# A helical minibinder against a phage head-tail adaptor

The target is a phage head-tail adaptor, or possibly one domain of it, a kind of protein that helps join a virus's capsid to its tail. The site comprised a short helix near the N-terminus, neighbouring strands and several loops.

Target sequence: MPLVTSISQLNEPITLVSYTMGNVNGVPVNNVRKEHFTTWALVLSQYLSEVKASVGTKLEDTVTFVVRYDQPETILNSWRIEWQEKQYDIVKLTPDTAKKQWTTIIGKPVANK

The starting binder, 93 residues long: SKSELLRLIEELLEMAKKLKGKDKKKIIKRLAKILKMVKKAKTEEDLEAIWDEMQKLIQKFKLPPEFMRGMRRFVKALNALIAAKQAEAQANQ

Helices 3 and 4 of the binder lay across the site, and both touched the target's Trp40. All structures and binding outcomes described here were computed, and none came from measurement. Each variant was made from the best design to that point, called the current lead, and compared with it.

## Helix 4 and the target's N-terminal segment

The Q86E variant's affinity for the target was estimated to be higher than that of the starting design. Near the end of binder helix 4, Gln86 had formed a hydrogen bond to target Ser6, and Glu86 did the same. A carboxylate can accept a hydroxyl's hydrogen bond more strongly than an amide, but the contacts themselves showed no difference. The substitution was carried forward.

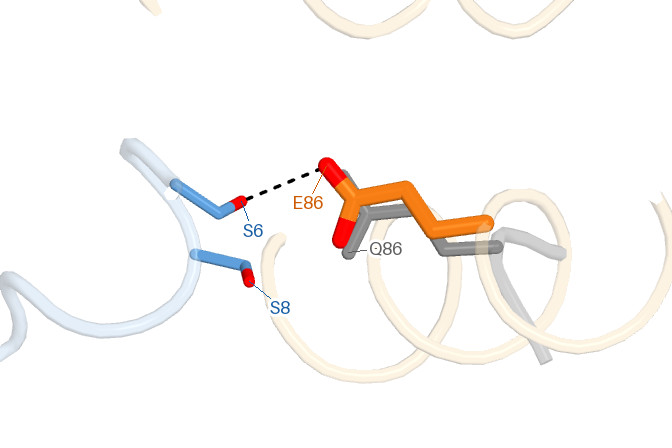
Q86E beside target Ser6 and Ser8, with the old side chain gray, the new one orange and target residues blue. In every panel, a dashed line is a polar contact in that particular model; the text follows the consensus of the predictions, so the two can differ.

Under E86A, predicted affinity moved downward. Alanine could not bond to target Ser6 and made no lasting contact. Binder Trp51 and Gln59 gained hydrogen bonds to the target backbone, but these apparently did not compensate. Glu86 stayed.

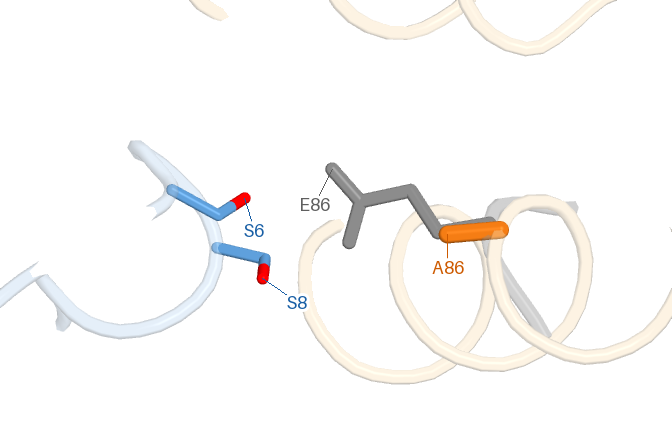
E86A with target Ser6 and Ser8.

When the binder acquired R72P, the modelled complex was far less stable. Arg72, in helix 4, had formed a salt bridge with target Glu12 and rested against target Pro13, whereas proline only grazed the site. Proline also lacks the backbone NH that a helix needs, so it may have disturbed helix 4. The variant was discarded.

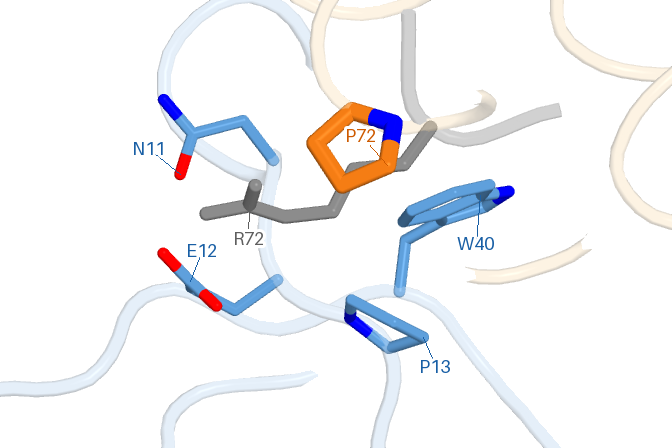
R72P with target Asn11, Glu12, Pro13 and Trp40.

Once R72Q was in the sequence, predicted affinity was higher. Gln72 gave up the salt bridge but hydrogen-bonded to the target's Glu12 and Asn11 backbone, while lying against its Pro13 and Trp40. Binder Val75 also reached target Asn11, and binder Gln59 gained a main-chain hydrogen bond with target Thr38. A shorter, neutral amide seemed to fit here better than a long cation. Q86E/R72Q became the current lead.

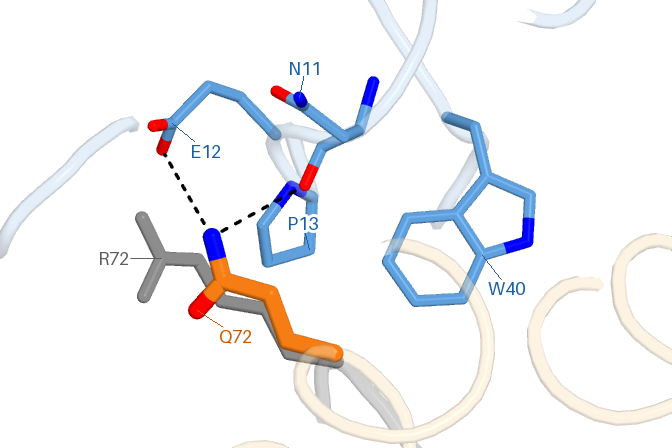
R72Q with target Asn11, Glu12, Pro13 and Trp40.

Relative to the current lead, N79W seemed in the models to strongly disfavor complex formation. Asn79, in binder helix 4, had hydrogen-bonded to the backbone of target Ser8 and Leu10. Tryptophan lay along target Ser8, Gln9 and Leu10 but kept only the Leu10 bond. Binder residues 59, 62 and 72 each lost a contact, suggesting that the bulky ring shifted the binder. Asn79 was retained.

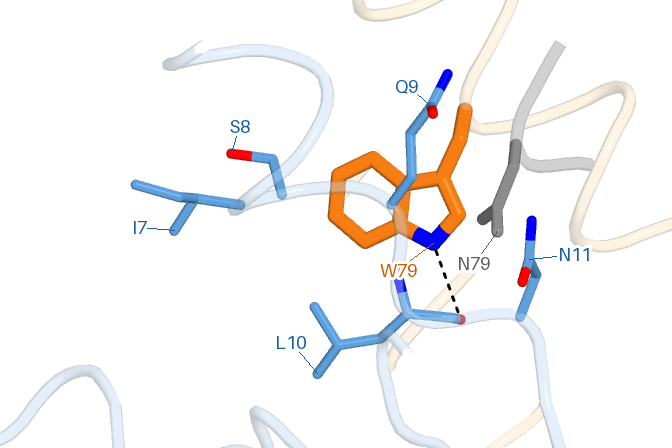
N79W with target Ile7, Ser8, Gln9, Leu10 and Asn11.

## Helix 3 and the strand bearing target Thr38

The Q59Y variant's affinity was estimated to be lower than that of the current lead. Both residues, in binder helix 3, bonded to target Gln71 and leaned on target Pro72. Tyrosine added a bond to the target's Asp70 backbone, but the main-chain bond with its Thr38 disappeared. The rigid ring may have fitted less well between strand and loop, and it was not kept.

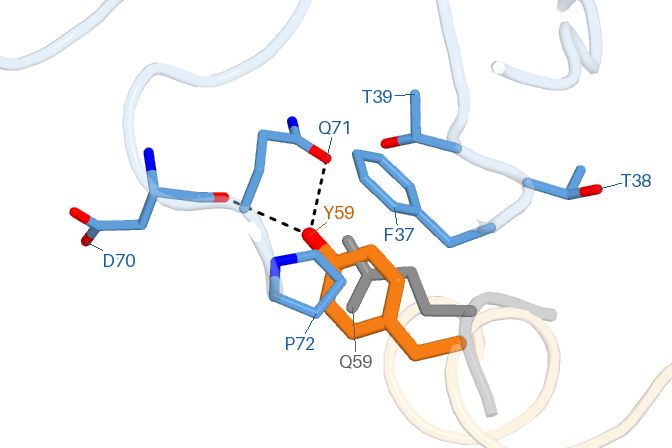
Q59Y with target Phe37, Thr38, Thr39, Asp70, Gln71 and Pro72.

Under I58L, computed affinity fell. Leucine in helix 3 covered the same target residues as isoleucine: Thr38, Thr39 and Trp40. However, binder Lys62 no longer packed against target Glu35, and binder Val75 lost target Asn11. Moving the side chain's branch point may have altered how the binder sat. Ile58 remained.

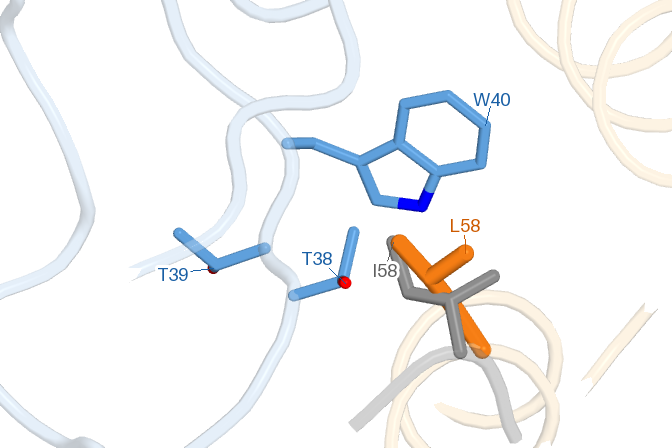
I58L with target Thr38, Thr39 and Trp40.

## Around target Ser8 and Trp40

With N79M in the binder, the complex was expected to be far less stable. No reliable bound arrangement emerged, so the new contacts were unknown. Methionine cannot reproduce asparagine's paired hydrogen bonds to the target backbone, which offered a plausible reason. The current lead stood.

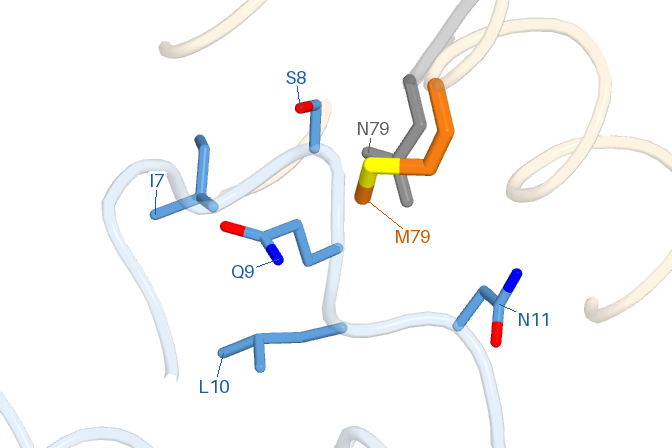
N79M with target Ile7, Ser8, Gln9, Leu10 and Asn11.

Once A83K was in the sequence, predicted affinity was essentially unchanged. Ala83, in binder helix 4, had only brushed target Ser8, and lysine settled against it. That contact, made without a charged partner, evidently added little and was not carried forward.

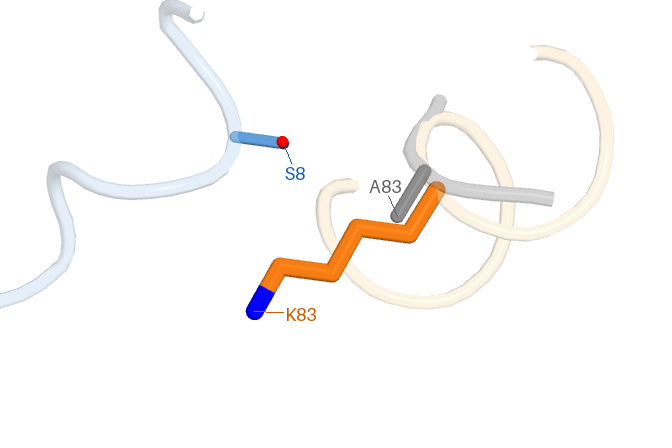
A83K with target Ser8.

Relative to the current lead, M54I seemed to leave modelled complex formation unaffected. Met54, in binder helix 3, had scarcely reached target Trp40, whereas isoleucine packed against the ring. Binder Gln59 lost its main-chain bond with target Thr38. Met54 was kept.

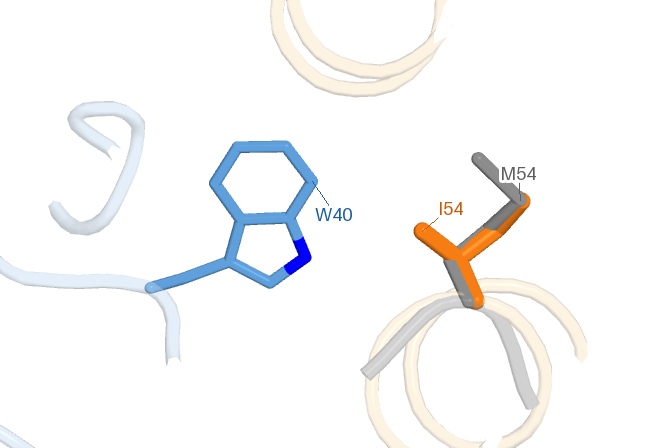
M54I with target Trp40.

The M54L variant's affinity was estimated to be close to that of the current lead. Leucine also packed against target Trp40, this time with no loss elsewhere. Extra hydrophobic contact from this position therefore appeared to offer little, perhaps because several binder residues already covered the ring. The lead was unchanged.

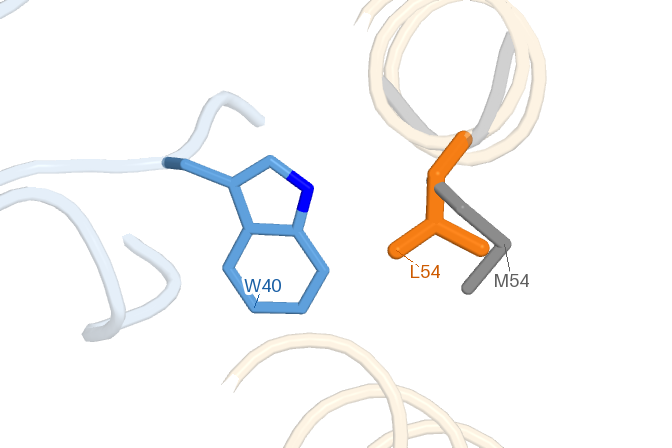
M54L with target Trp40.

## The polar margins of the site

Under Q59K, predicted affinity dropped sharply. Lysine kept the bond to target Gln71 and lay against target Thr39 and Pro72, but the main-chain bond with target Thr38 was absent. An ammonium group can only donate hydrogen bonds and is costly to shield from water, so it may have been a poor replacement for the amide. The contacts did not explain the size of the drop. Gln59 stayed.

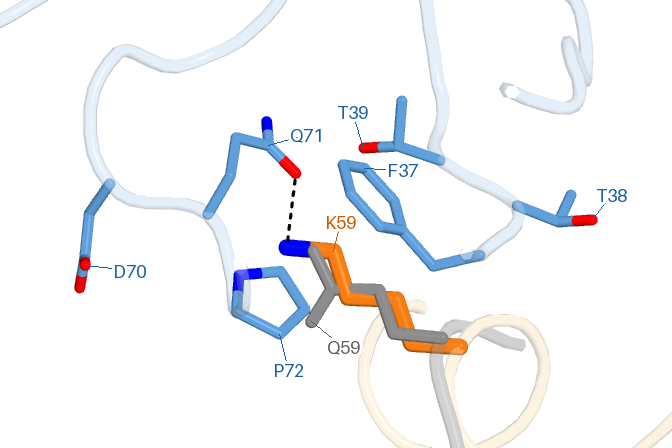
Q59K with target Phe37, Thr38, Thr39, Asp70, Gln71 and Pro72.

When the binder acquired E86Q, the modelled complex was about as stable as before. Glutamine kept the bond to target Ser6, although binder Gln59 and Gln72 lost their bonds to target Thr38 and Glu12, respectively. Since this reversed Q86E without a clear penalty, the advantage of the charge looked uncertain or dependent on context. Glu86 was retained.

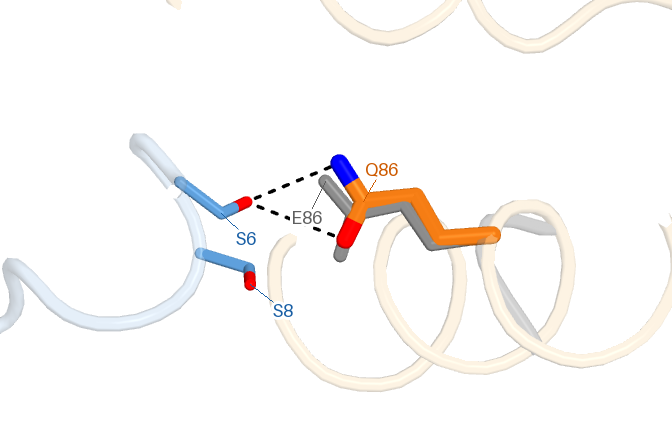
E86Q with target Ser6 and Ser8.

Once K62R was in the sequence, computed affinity stayed roughly level. Lys62, in the loop after binder helix 3, had formed a salt bridge with target Glu35 while lying near the like-charged target Arg33. Arginine preserved the bridge and added bonds to the backbone of target Glu35 and His36, while binder Gln59 lost its main-chain bond. Either cation seemed adequate, and Lys62 remained.

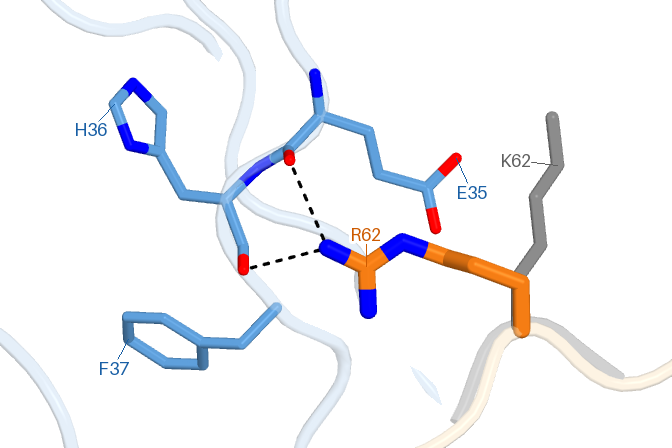
K62R with target Glu35, His36 and Phe37.

## The target's exposed backbone and nearby side chains

Relative to the current lead, N79S was predicted to disfavor complex formation. Serine kept the bond to the backbone of target Ser8 but not to that of Leu10. Binder Trp51 picked up a bond to that Leu10 backbone, and binder Gln59 lost its main-chain bond. A small polar residue thus seemed to do part of asparagine's job, costing less than tryptophan or methionine. It was not adopted.

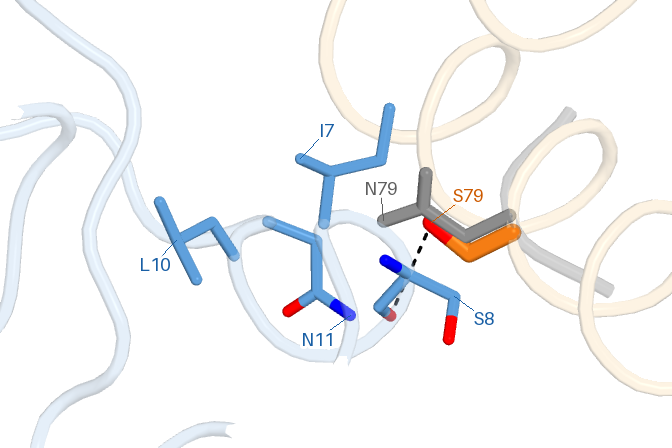
N79S with target Ile7, Ser8, Leu10 and Asn11.

The A83V variant's affinity was estimated to be similar to that of the current lead. Like alanine, valine only skimmed target Ser8, consistent with a tolerant position at the edge. Binder Gln59 again lost its main-chain bond with target Thr38, so that bond appeared dispensable. Ala83 stayed.

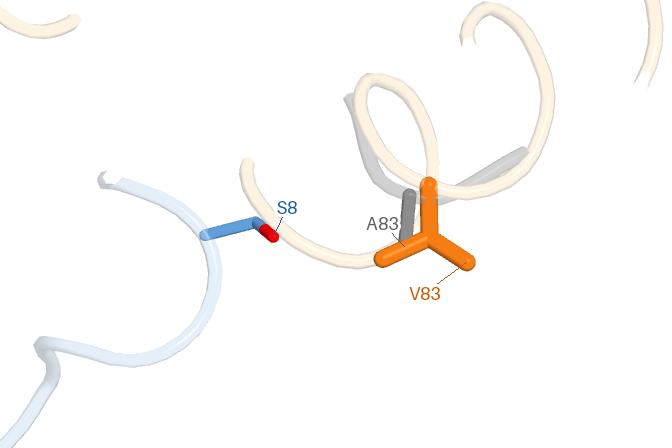
A83V with target Ser8.

Under Q59R, predicted affinity declined. Like tyrosine, arginine bonded to the target's Asp70 backbone and Gln71 and rested on its Pro72, without the Thr38 bond. Binder Ile82 also lost contact with target Ile7. Because the Thr38 bond had vanished harmlessly in other variants, the size and chemistry of glutamine were a likelier basis for its advantage over all three replacements. Gln59 was kept.

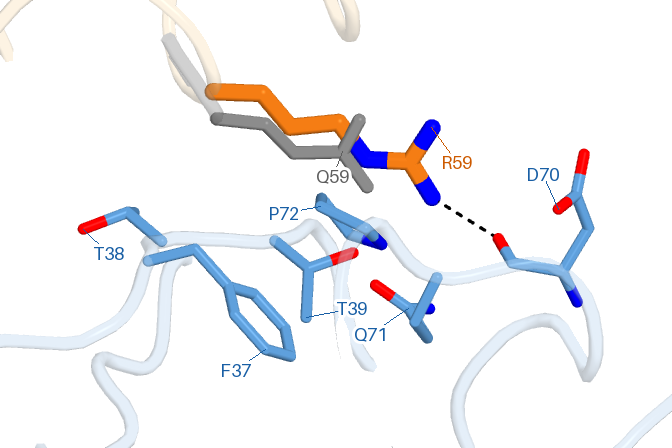
Q59R with target Phe37, Thr38, Thr39, Asp70, Gln71 and Pro72.

With V75T in the binder, the complex was expected to be about as stable as before. Threonine, similar in shape to valine, kept helix 4's contact with target Trp40 but lost target Asn11. Binder Gln55 gained a bond to the target's Trp40 backbone, while the salt bridge from binder Asp52 to target Arg68 and the bond from binder Gln72 to target Glu12 disappeared. Gains and losses may have balanced, and Val75 remained.

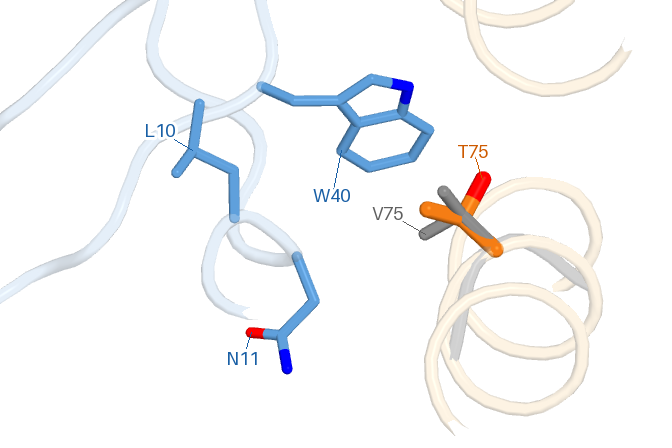
V75T with target Leu10, Asn11 and Trp40.

## The interface as a whole

The best design overall was Q86E/R72Q, with a confidently modelled interface and far better predicted binding than the starting design.

Its sequence: SKSELLRLIEELLEMAKKLKGKDKKKIIKRLAKILKMVKKAKTEEDLEAIWDEMQKLIQKFKLPPEFMRGMQRFVKALNALIAAKEAEAQANQ

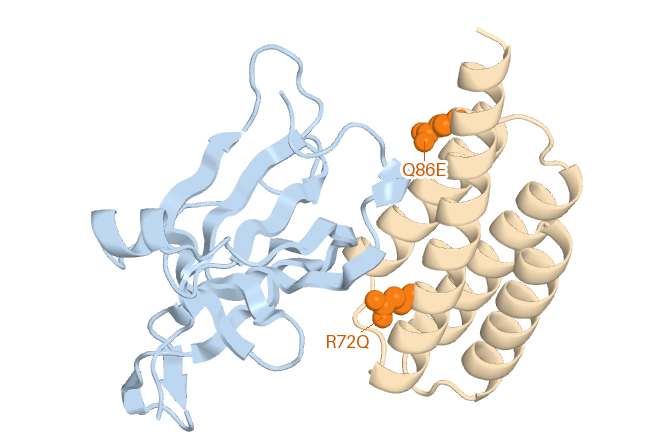
The whole final complex, with the target pale blue, the binder pale orange and the side chains that differ from the start as orange spheres.

The predictions favored a binder that surrounded target Trp40 and placed well-sized polar groups around that core. Binder Trp51, Gln55, Ile58, Met71, Gln72 and Val75 covered the ring, with isoleucine preferred to leucine at 58. Binder positions 51, 55 and 71 were never varied.

Three amides stood out in the binder: Asn79 for the backbone of target Ser8 and Leu10, Gln72 for target Asn11 and Glu12, and Gln59 for target Gln71 and Pro72. Binder position 86 called for a hydrogen-bonding partner for target Ser6, either glutamate or glutamine. Either lysine or arginine at 62 suited target Glu35, and positions 54, 75 and 83 tolerated the substitutions tried.

The predictions argued against proline at binder position 72, bulky hydrophobic or shortened side chains at 79, tyrosine or a cation at 59, and alanine at 86. They favored side chains that fitted the target's polar groups over those that merely added contact.